Design review of a minibinder against ribosomal protein uL22

The target is uL22, a protein of the large ribosomal subunit, from Picrophilus torridus.

Target sequence: MKGYSIKEFPERSARARIREIDISLKDAVNVAHFLKGMDLDSAKNVLDNVIEKKVPVPYFRYMDSVSHRKGIGPGRYPVKAARAFKKLLEDVSANAEFKGLSDSLEIVHIAVSKGRMIKKYTPKAYGRAGAFFKDLVNLEVVVRESGEE

The site combines helical surface with neighbouring loops and strands, and the binder, a 67-residue miniprotein, meets it with two helices. Every structure and binding effect described here is a computational prediction, not a measurement.

Starting design: NSLEKLVKQLLKYLKRARRKLREALEGDASDEEREEAAMMFELRIAGYKYALEALKRQIAEEEHHHH

At the start, the binder's first helix lays Leu6 against target Asn45 and Val46, Tyr13 against target Met38, Asp39 and Ser42, and Arg16 against the backbone of target Gly37. Its second helix covers a more hydrophobic surface that includes target Phe34, Val55, Pro58, Phe60 and Ile72. Each trial is made from, and compared with, the working design, meaning the best one so far.

Trial 1 changes Ser2 to Gly, Gln9 to Phe and Tyr50 to Phe, for a large loss in predicted affinity. Beforehand, Ser2 and Gln9 only graze the target, while Tyr50 rests on target Pro58, Ile72 and Gly75. The variant cannot be placed reliably, so its contacts are unknown and no single substitution can be blamed.

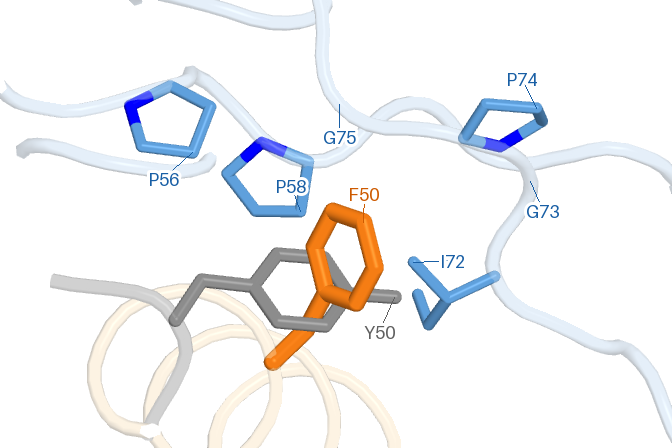
Binder Tyr50 to Phe beside target Pro58, Ile72 and Gly75, with the old side chain gray, the new one orange and target residues blue. Here and below, any dashes link polar atoms that lie close in one sampled model; the text follows the consensus of the predictions, so the two can differ.

Trial 2 changes Leu6 to Ile, Gly47 to Ala and Tyr50 to Arg, and the modelled variant binds less favorably than the working design. It alters the branching against target Val46, adds a methyl group near target Phe34 and Pro58, and brings charge to a largely nonpolar patch. Any of these could hurt, but no dependable pose emerges to tell them apart.

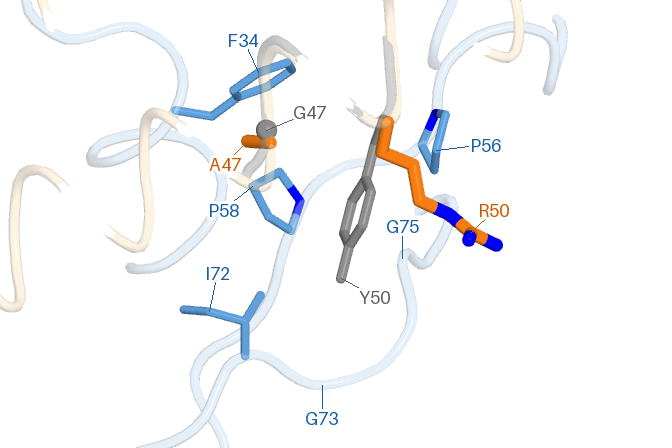
Binder Tyr50 to Arg and Gly47 to Ala, laid onto the earlier design's pose, near target Phe34, Pro58 and Ile72.

Trial 3 changes Tyr50 to Met, which looks like an improvement in the prediction. Where the ring lies on target Pro58, Ile72 and Gly75, methionine keeps Pro58 and reaches Pro56. A flexible, nonpolar chain may fit the proline rings better than a rigid aromatic does. Met50 joins the working design.

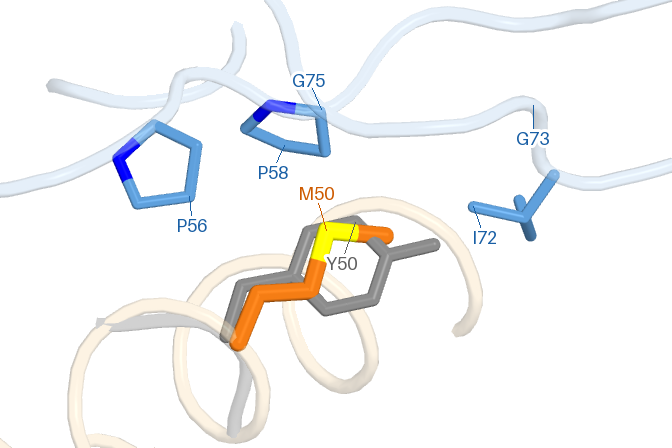
Binder Tyr50 to Met, with target Pro56, Pro58, Ile72 and Gly75.

Trial 4 changes Met39 to Leu, and binding is expected to stay about level. Leucine meets target Phe60 and Lys70 just as methionine does, so the two hydrophobic side chains seem interchangeable here. The working design keeps Met39.

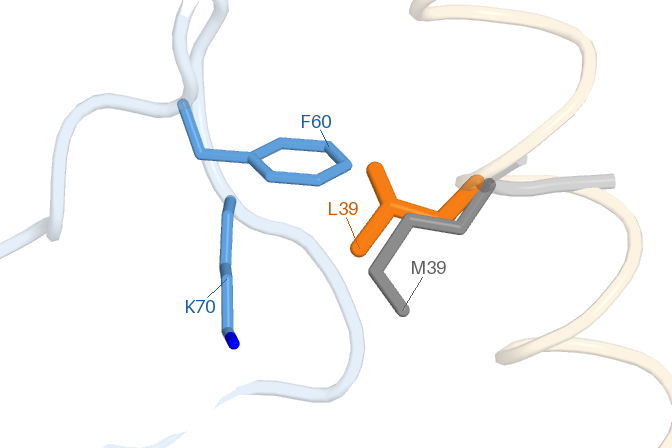
Binder Met39 to Leu, with target Phe60 and Lys70.

Trial 5 changes Leu6 to Phe, Arg16 to Asn and Met50 to Asn, and predicted affinity falls sharply. All the original residues engage the target: Leu6 at Ser42, Asn45 and Val46, Arg16 at the Gly37 backbone, and Met50 at the prolines. Added bulk, shorter reach and lost hydrophobicity are each plausible causes, though the variant's placement is too uncertain to say.

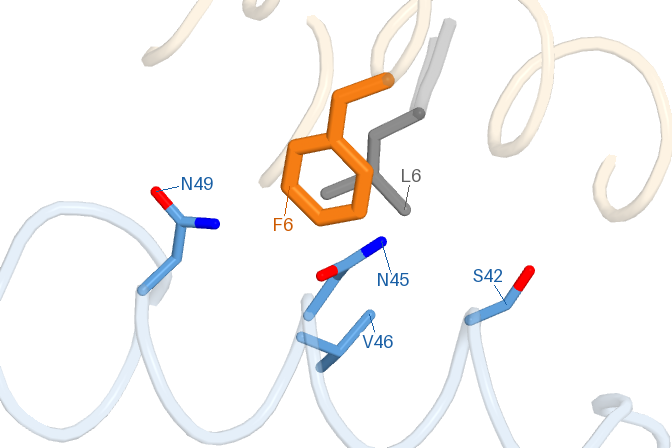
Binder Leu6 to Phe, with target Ser42, Asn45, Val46 and Asn49.

Trial 6 changes Glu42 to Val, and in the computed complex the variant binds less favorably. Glutamate brushes target Ile72, whereas valine makes no lasting contact. Elsewhere, binder Met50 gains target Gly75 and binder Leu43 loses target Tyr59. These shifts do not clearly explain the loss, though valine's low helix propensity may contribute.

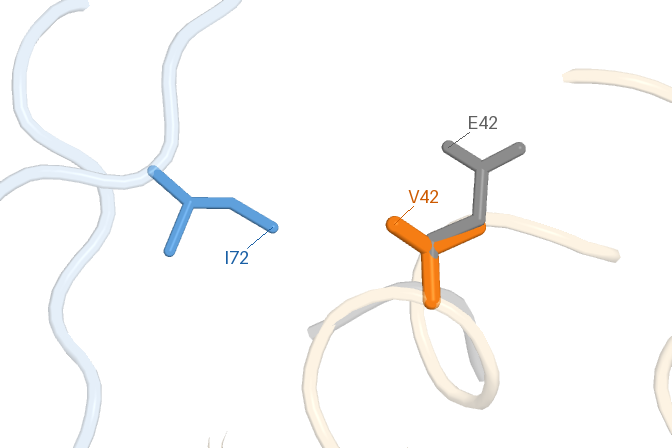
Binder Glu42 to Val, with target Ile72.

Trial 7 changes Leu3 to His, Leu6 to Ala and Leu10 to Val, which the prediction makes a long step backward. Leu6 sits firmly on the target helix, while Leu3 and Leu10 lightly touch target Asn49 and Met38, respectively. The variant has no trustworthy pose. Stripping hydrophobic bulk from the first helix could weaken either the interface or the binder's own fold.

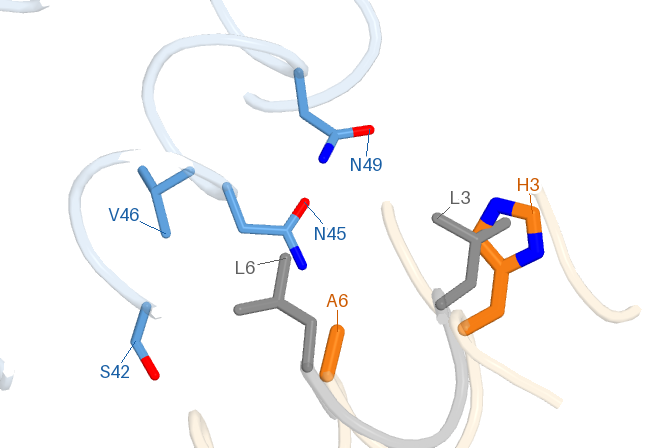
Binder Leu6 to Ala and Leu3 to His, laid onto the earlier design's pose, near target Asn45, Val46 and Asn49.

Trial 8 changes Arg16 to Glu, Tyr48 to Phe and Ala51 to Gln, and binding is expected to decrease greatly. Glutamate cannot donate arginine's hydrogen bond to the target Gly37 backbone. Tyr48, against target Phe34, loses its hydroxyl, and glutamine adds polar bulk where alanine just reaches target Phe34 and Val55. With the binding mode unresolved, these effects cannot be separated.

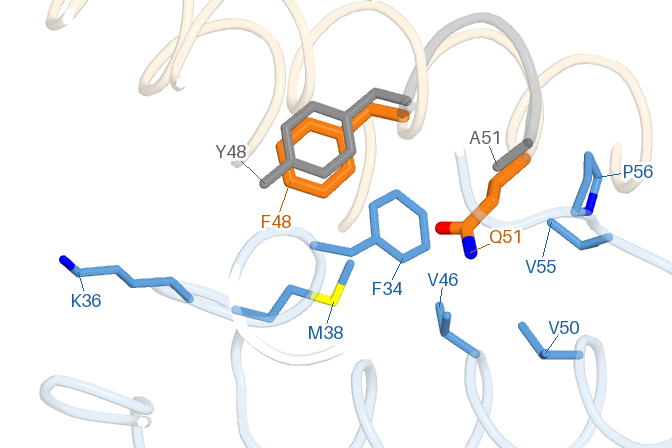
Binder Ala51 to Gln and Tyr48 to Phe, with target Phe34, Met38 and Val55.

Trial 9 changes Ala51 to Leu, for a large drop in predicted affinity. Leucine makes fuller contact with target Phe34 and Val55, but binder Met39 loses target Phe60, and binder Leu43 loses target Pro58 and Tyr59. The larger side chain may prop the second helix away from the surface, so that more local contact comes with a poorer overall fit.

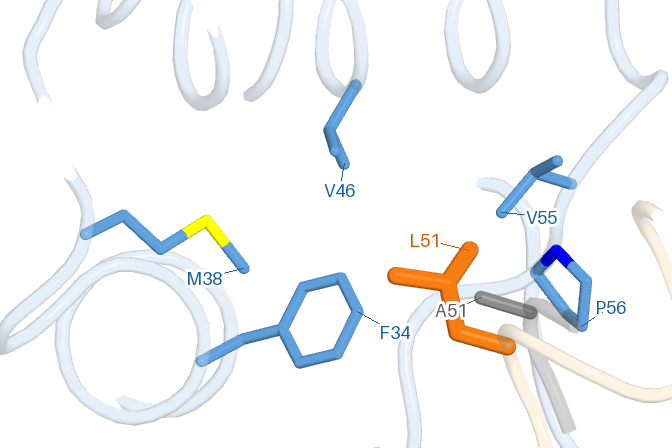
Binder Ala51 to Leu, with target Phe34, Val55 and Pro56.

Trial 10 changes Tyr13 to His, and the modelled variant binds more favorably than the working design. Tyrosine leans on target Met38 and Ser42 and hydrogen-bonds to the side chain and backbone of Asp39. Histidine lies against Met38 and Asp39 and hydrogen-bonds to Asp39 and Ser42. Binder Leu6 also gains target Asn49, while binder Gln9 settles on target Ser42 and bonds to Asn45.

The smaller polar ring probably lets the first helix seat more closely. The second-helix contacts lost in trial 9 disappear here too, so their loss alone is unlikely to explain that earlier result. His13 is carried forward with Met50.

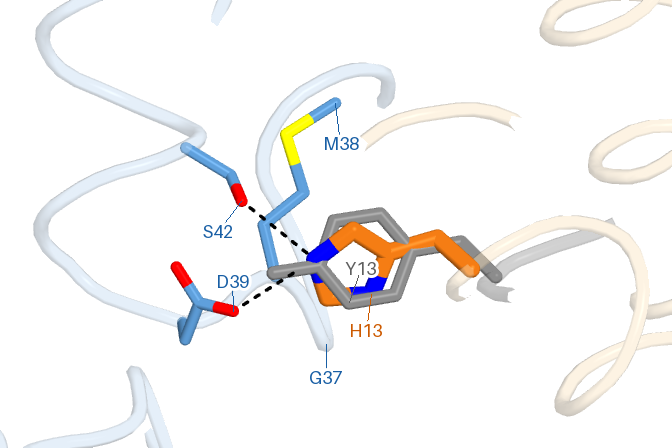
Binder Tyr13 to His, with target Met38, Asp39 and Ser42.

Trial 11 changes Met39 to Gln, which looks like a wash in the prediction. Methionine now rests on target His68 and Lys70, and glutamine only skims these and Arg69. Together with the leucine result, this suggests that position 39 contributes little. Met39 stays.

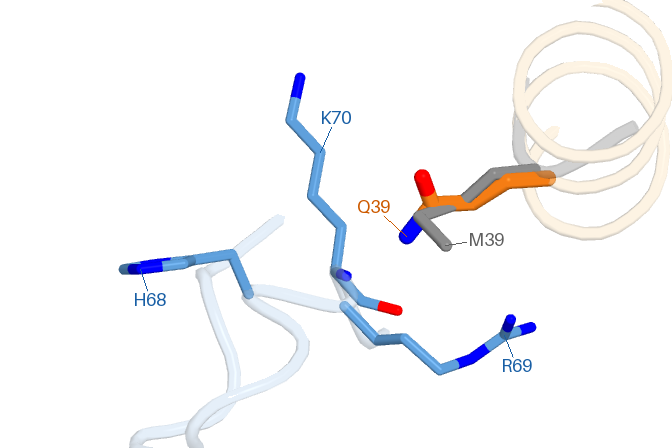
Binder Met39 to Gln, with target His68, Arg69 and Lys70.

Trial 12 changes Glu4 to Tyr, Arg44 to Lys and Leu55 to Ala, and binding is expected to increase. Arginine only grazes target Lys36 and Gly37, whereas lysine donates a hydrogen bond to the Lys36 backbone. Position 4 has no persistent target contact in either form, and Ala55 gives up most of leucine's contact with target Val55.

Elsewhere, the binder's Ser2 backbone bonds to target Asn45, Arg16 gains a salt bridge with target Asp39, and His13 moves its hydrogen bond from that aspartate's side chain to its backbone. The added polar contacts may explain the gain, but no one substitution can take the credit. All three enter the working design.

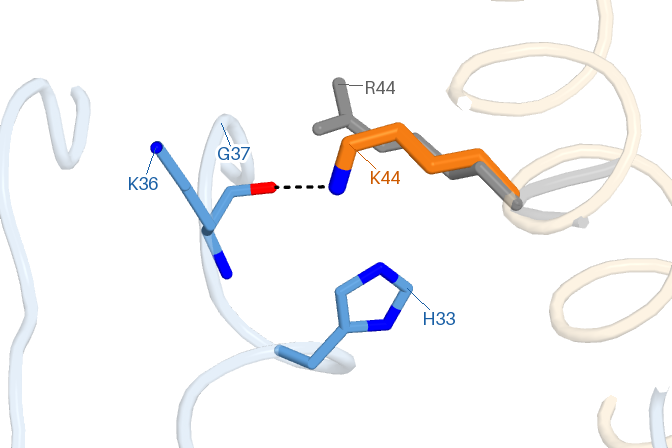
Binder Arg44 to Lys, with target His33, Lys36 and Gly37.

Trial 13 changes Lys12 to Arg, Met39 to Gln and Gly47 to Glu, and predicted affinity drops steeply. Arginine preserves the salt bridge with target Asp39, and position 39 has no stable contact before or after. Glutamate presses on target Phe34 and Pro58, which glycine scarcely reaches. Binder His13 and Arg16 lose their bonds to Asp39, and Leu43 loses target Lys70. Charge against a nonpolar surface is a reasonable suspect, though this trial does not isolate it.

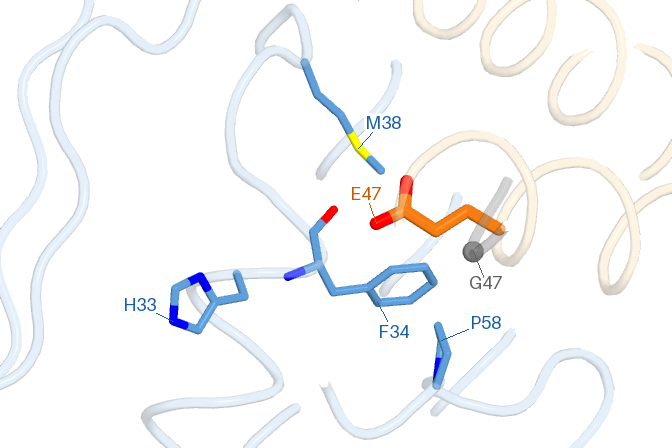
Binder Gly47 to Glu, with target His33, Phe34, Met38 and Pro58.

Trial 14 changes Arg18 to Lys, Met39 to Gln and Gly47 to Glu, and the variant binds far less favorably in the computed complex. Positions 18 and 39 hold no steady contact either way. Glutamate again meets target Phe34, while binder Tyr48 loses that ring and Leu43 loses target Lys70 and Gly71, which suggests crowding of the second helix.

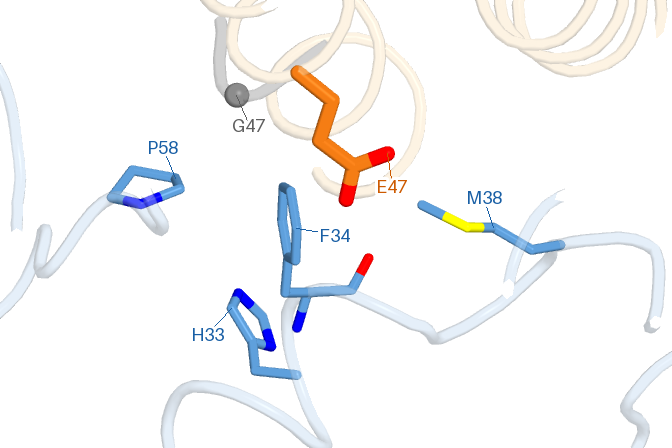
Binder Gly47 to Glu, near target Phe34, Met38 and Pro58.

Trial 15 changes Lys12 to Arg, Gly47 to Glu and Ala51 to Val, which looks like a major setback for predicted binding. The position 12 salt bridge to target Asp39 disappears, glutamate lies on target Phe34 and Pro58, and valine keeps alanine's contact with Phe34. The binder shifts: Leu6 trades target Asn45 and Asn49 for Met38 and Ser42, Leu3 picks up Asn49, and Ser2 releases Asn45. Extra bulk on the second helix may be displacing the first as well.

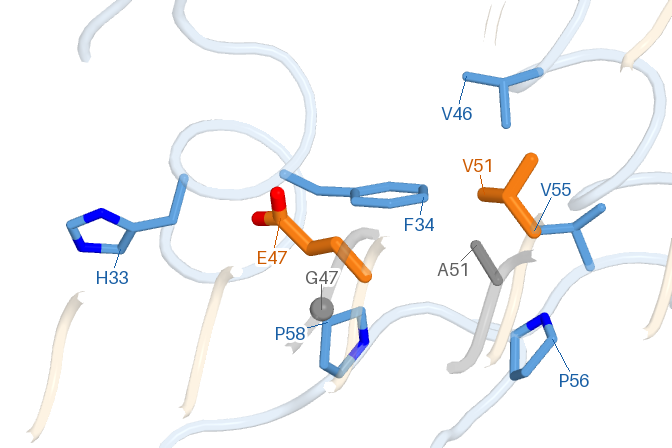
Binder Ala51 to Val and Gly47 to Glu, with target Phe34, Val55 and Pro58.

Trial 16 changes Gly47 to Glu alone, and binding is expected to decrease greatly. Glutamate again lodges against target Phe34 and Pro58. Binder Met39, Glu42 and Leu43 gain target Phe60, Ile72 and Pro58, respectively, but Leu43 loses Lys70 and Gly71, and Ser2 loses its bond to Asn45. This substitution is enough for a large predicted loss and probably accounts for much of the preceding three, although size and charge remain entangled.

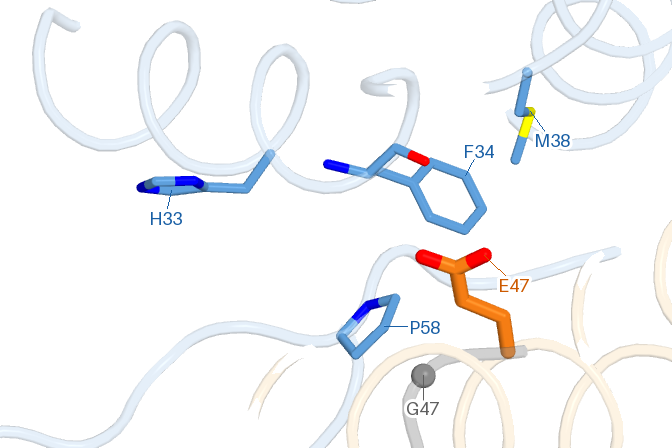
Binder Gly47 to Glu, beside target His33, Phe34 and Pro58.

The best design overall comes from trial 12 and is predicted to bind far better than the start. It carries Glu4 to Tyr, Tyr13 to His, Arg44 to Lys, Tyr50 to Met and Leu55 to Ala.

Final design: NSLYKLVKQLLKHLKRARRKLREALEGDASDEEREEAAMMFELKIAGYKMALEAAKRQIAEEEHHHH

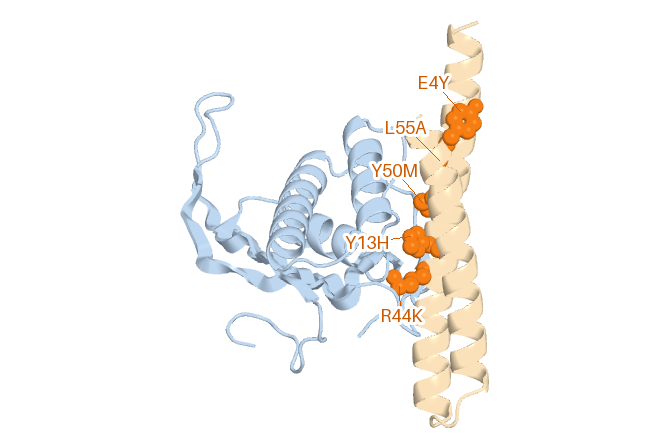
The final complex, with the target pale blue, the binder pale orange and side chains that differ from the start as orange spheres.

Along the binder's first helix, the predictions favor a polar network around target Asp39, with compact His13 flanked by positively charged Lys12 and Arg16. Binder Leu6 supplies nonpolar contact with target Asn45, Val46 and Asn49, while Gln9 and the Ser2 backbone hydrogen-bond to Asn45. Of these positions, only 13 is tested by itself.

Along the second helix, they favor flexible, hydrophobic Met50 on target Pro56 and Pro58. The best model also has nonpolar Leu43 on target Phe60 and Ile72, aromatic Tyr48 on target Phe34 and Met38, Lys44 bonded to the target Lys36 backbone, and Glu62 paired with target Lys54, though none of these is tested alone. Binder position 39 tolerates leucine or glutamine.

Where the second helix passes over target Phe34, the predictions favor keeping binder Gly47 and Ala51 small. They argue against valine at 42, and strongly against glutamate at 47 or leucine at 51, even though those last two touch the target more than the residues they replace.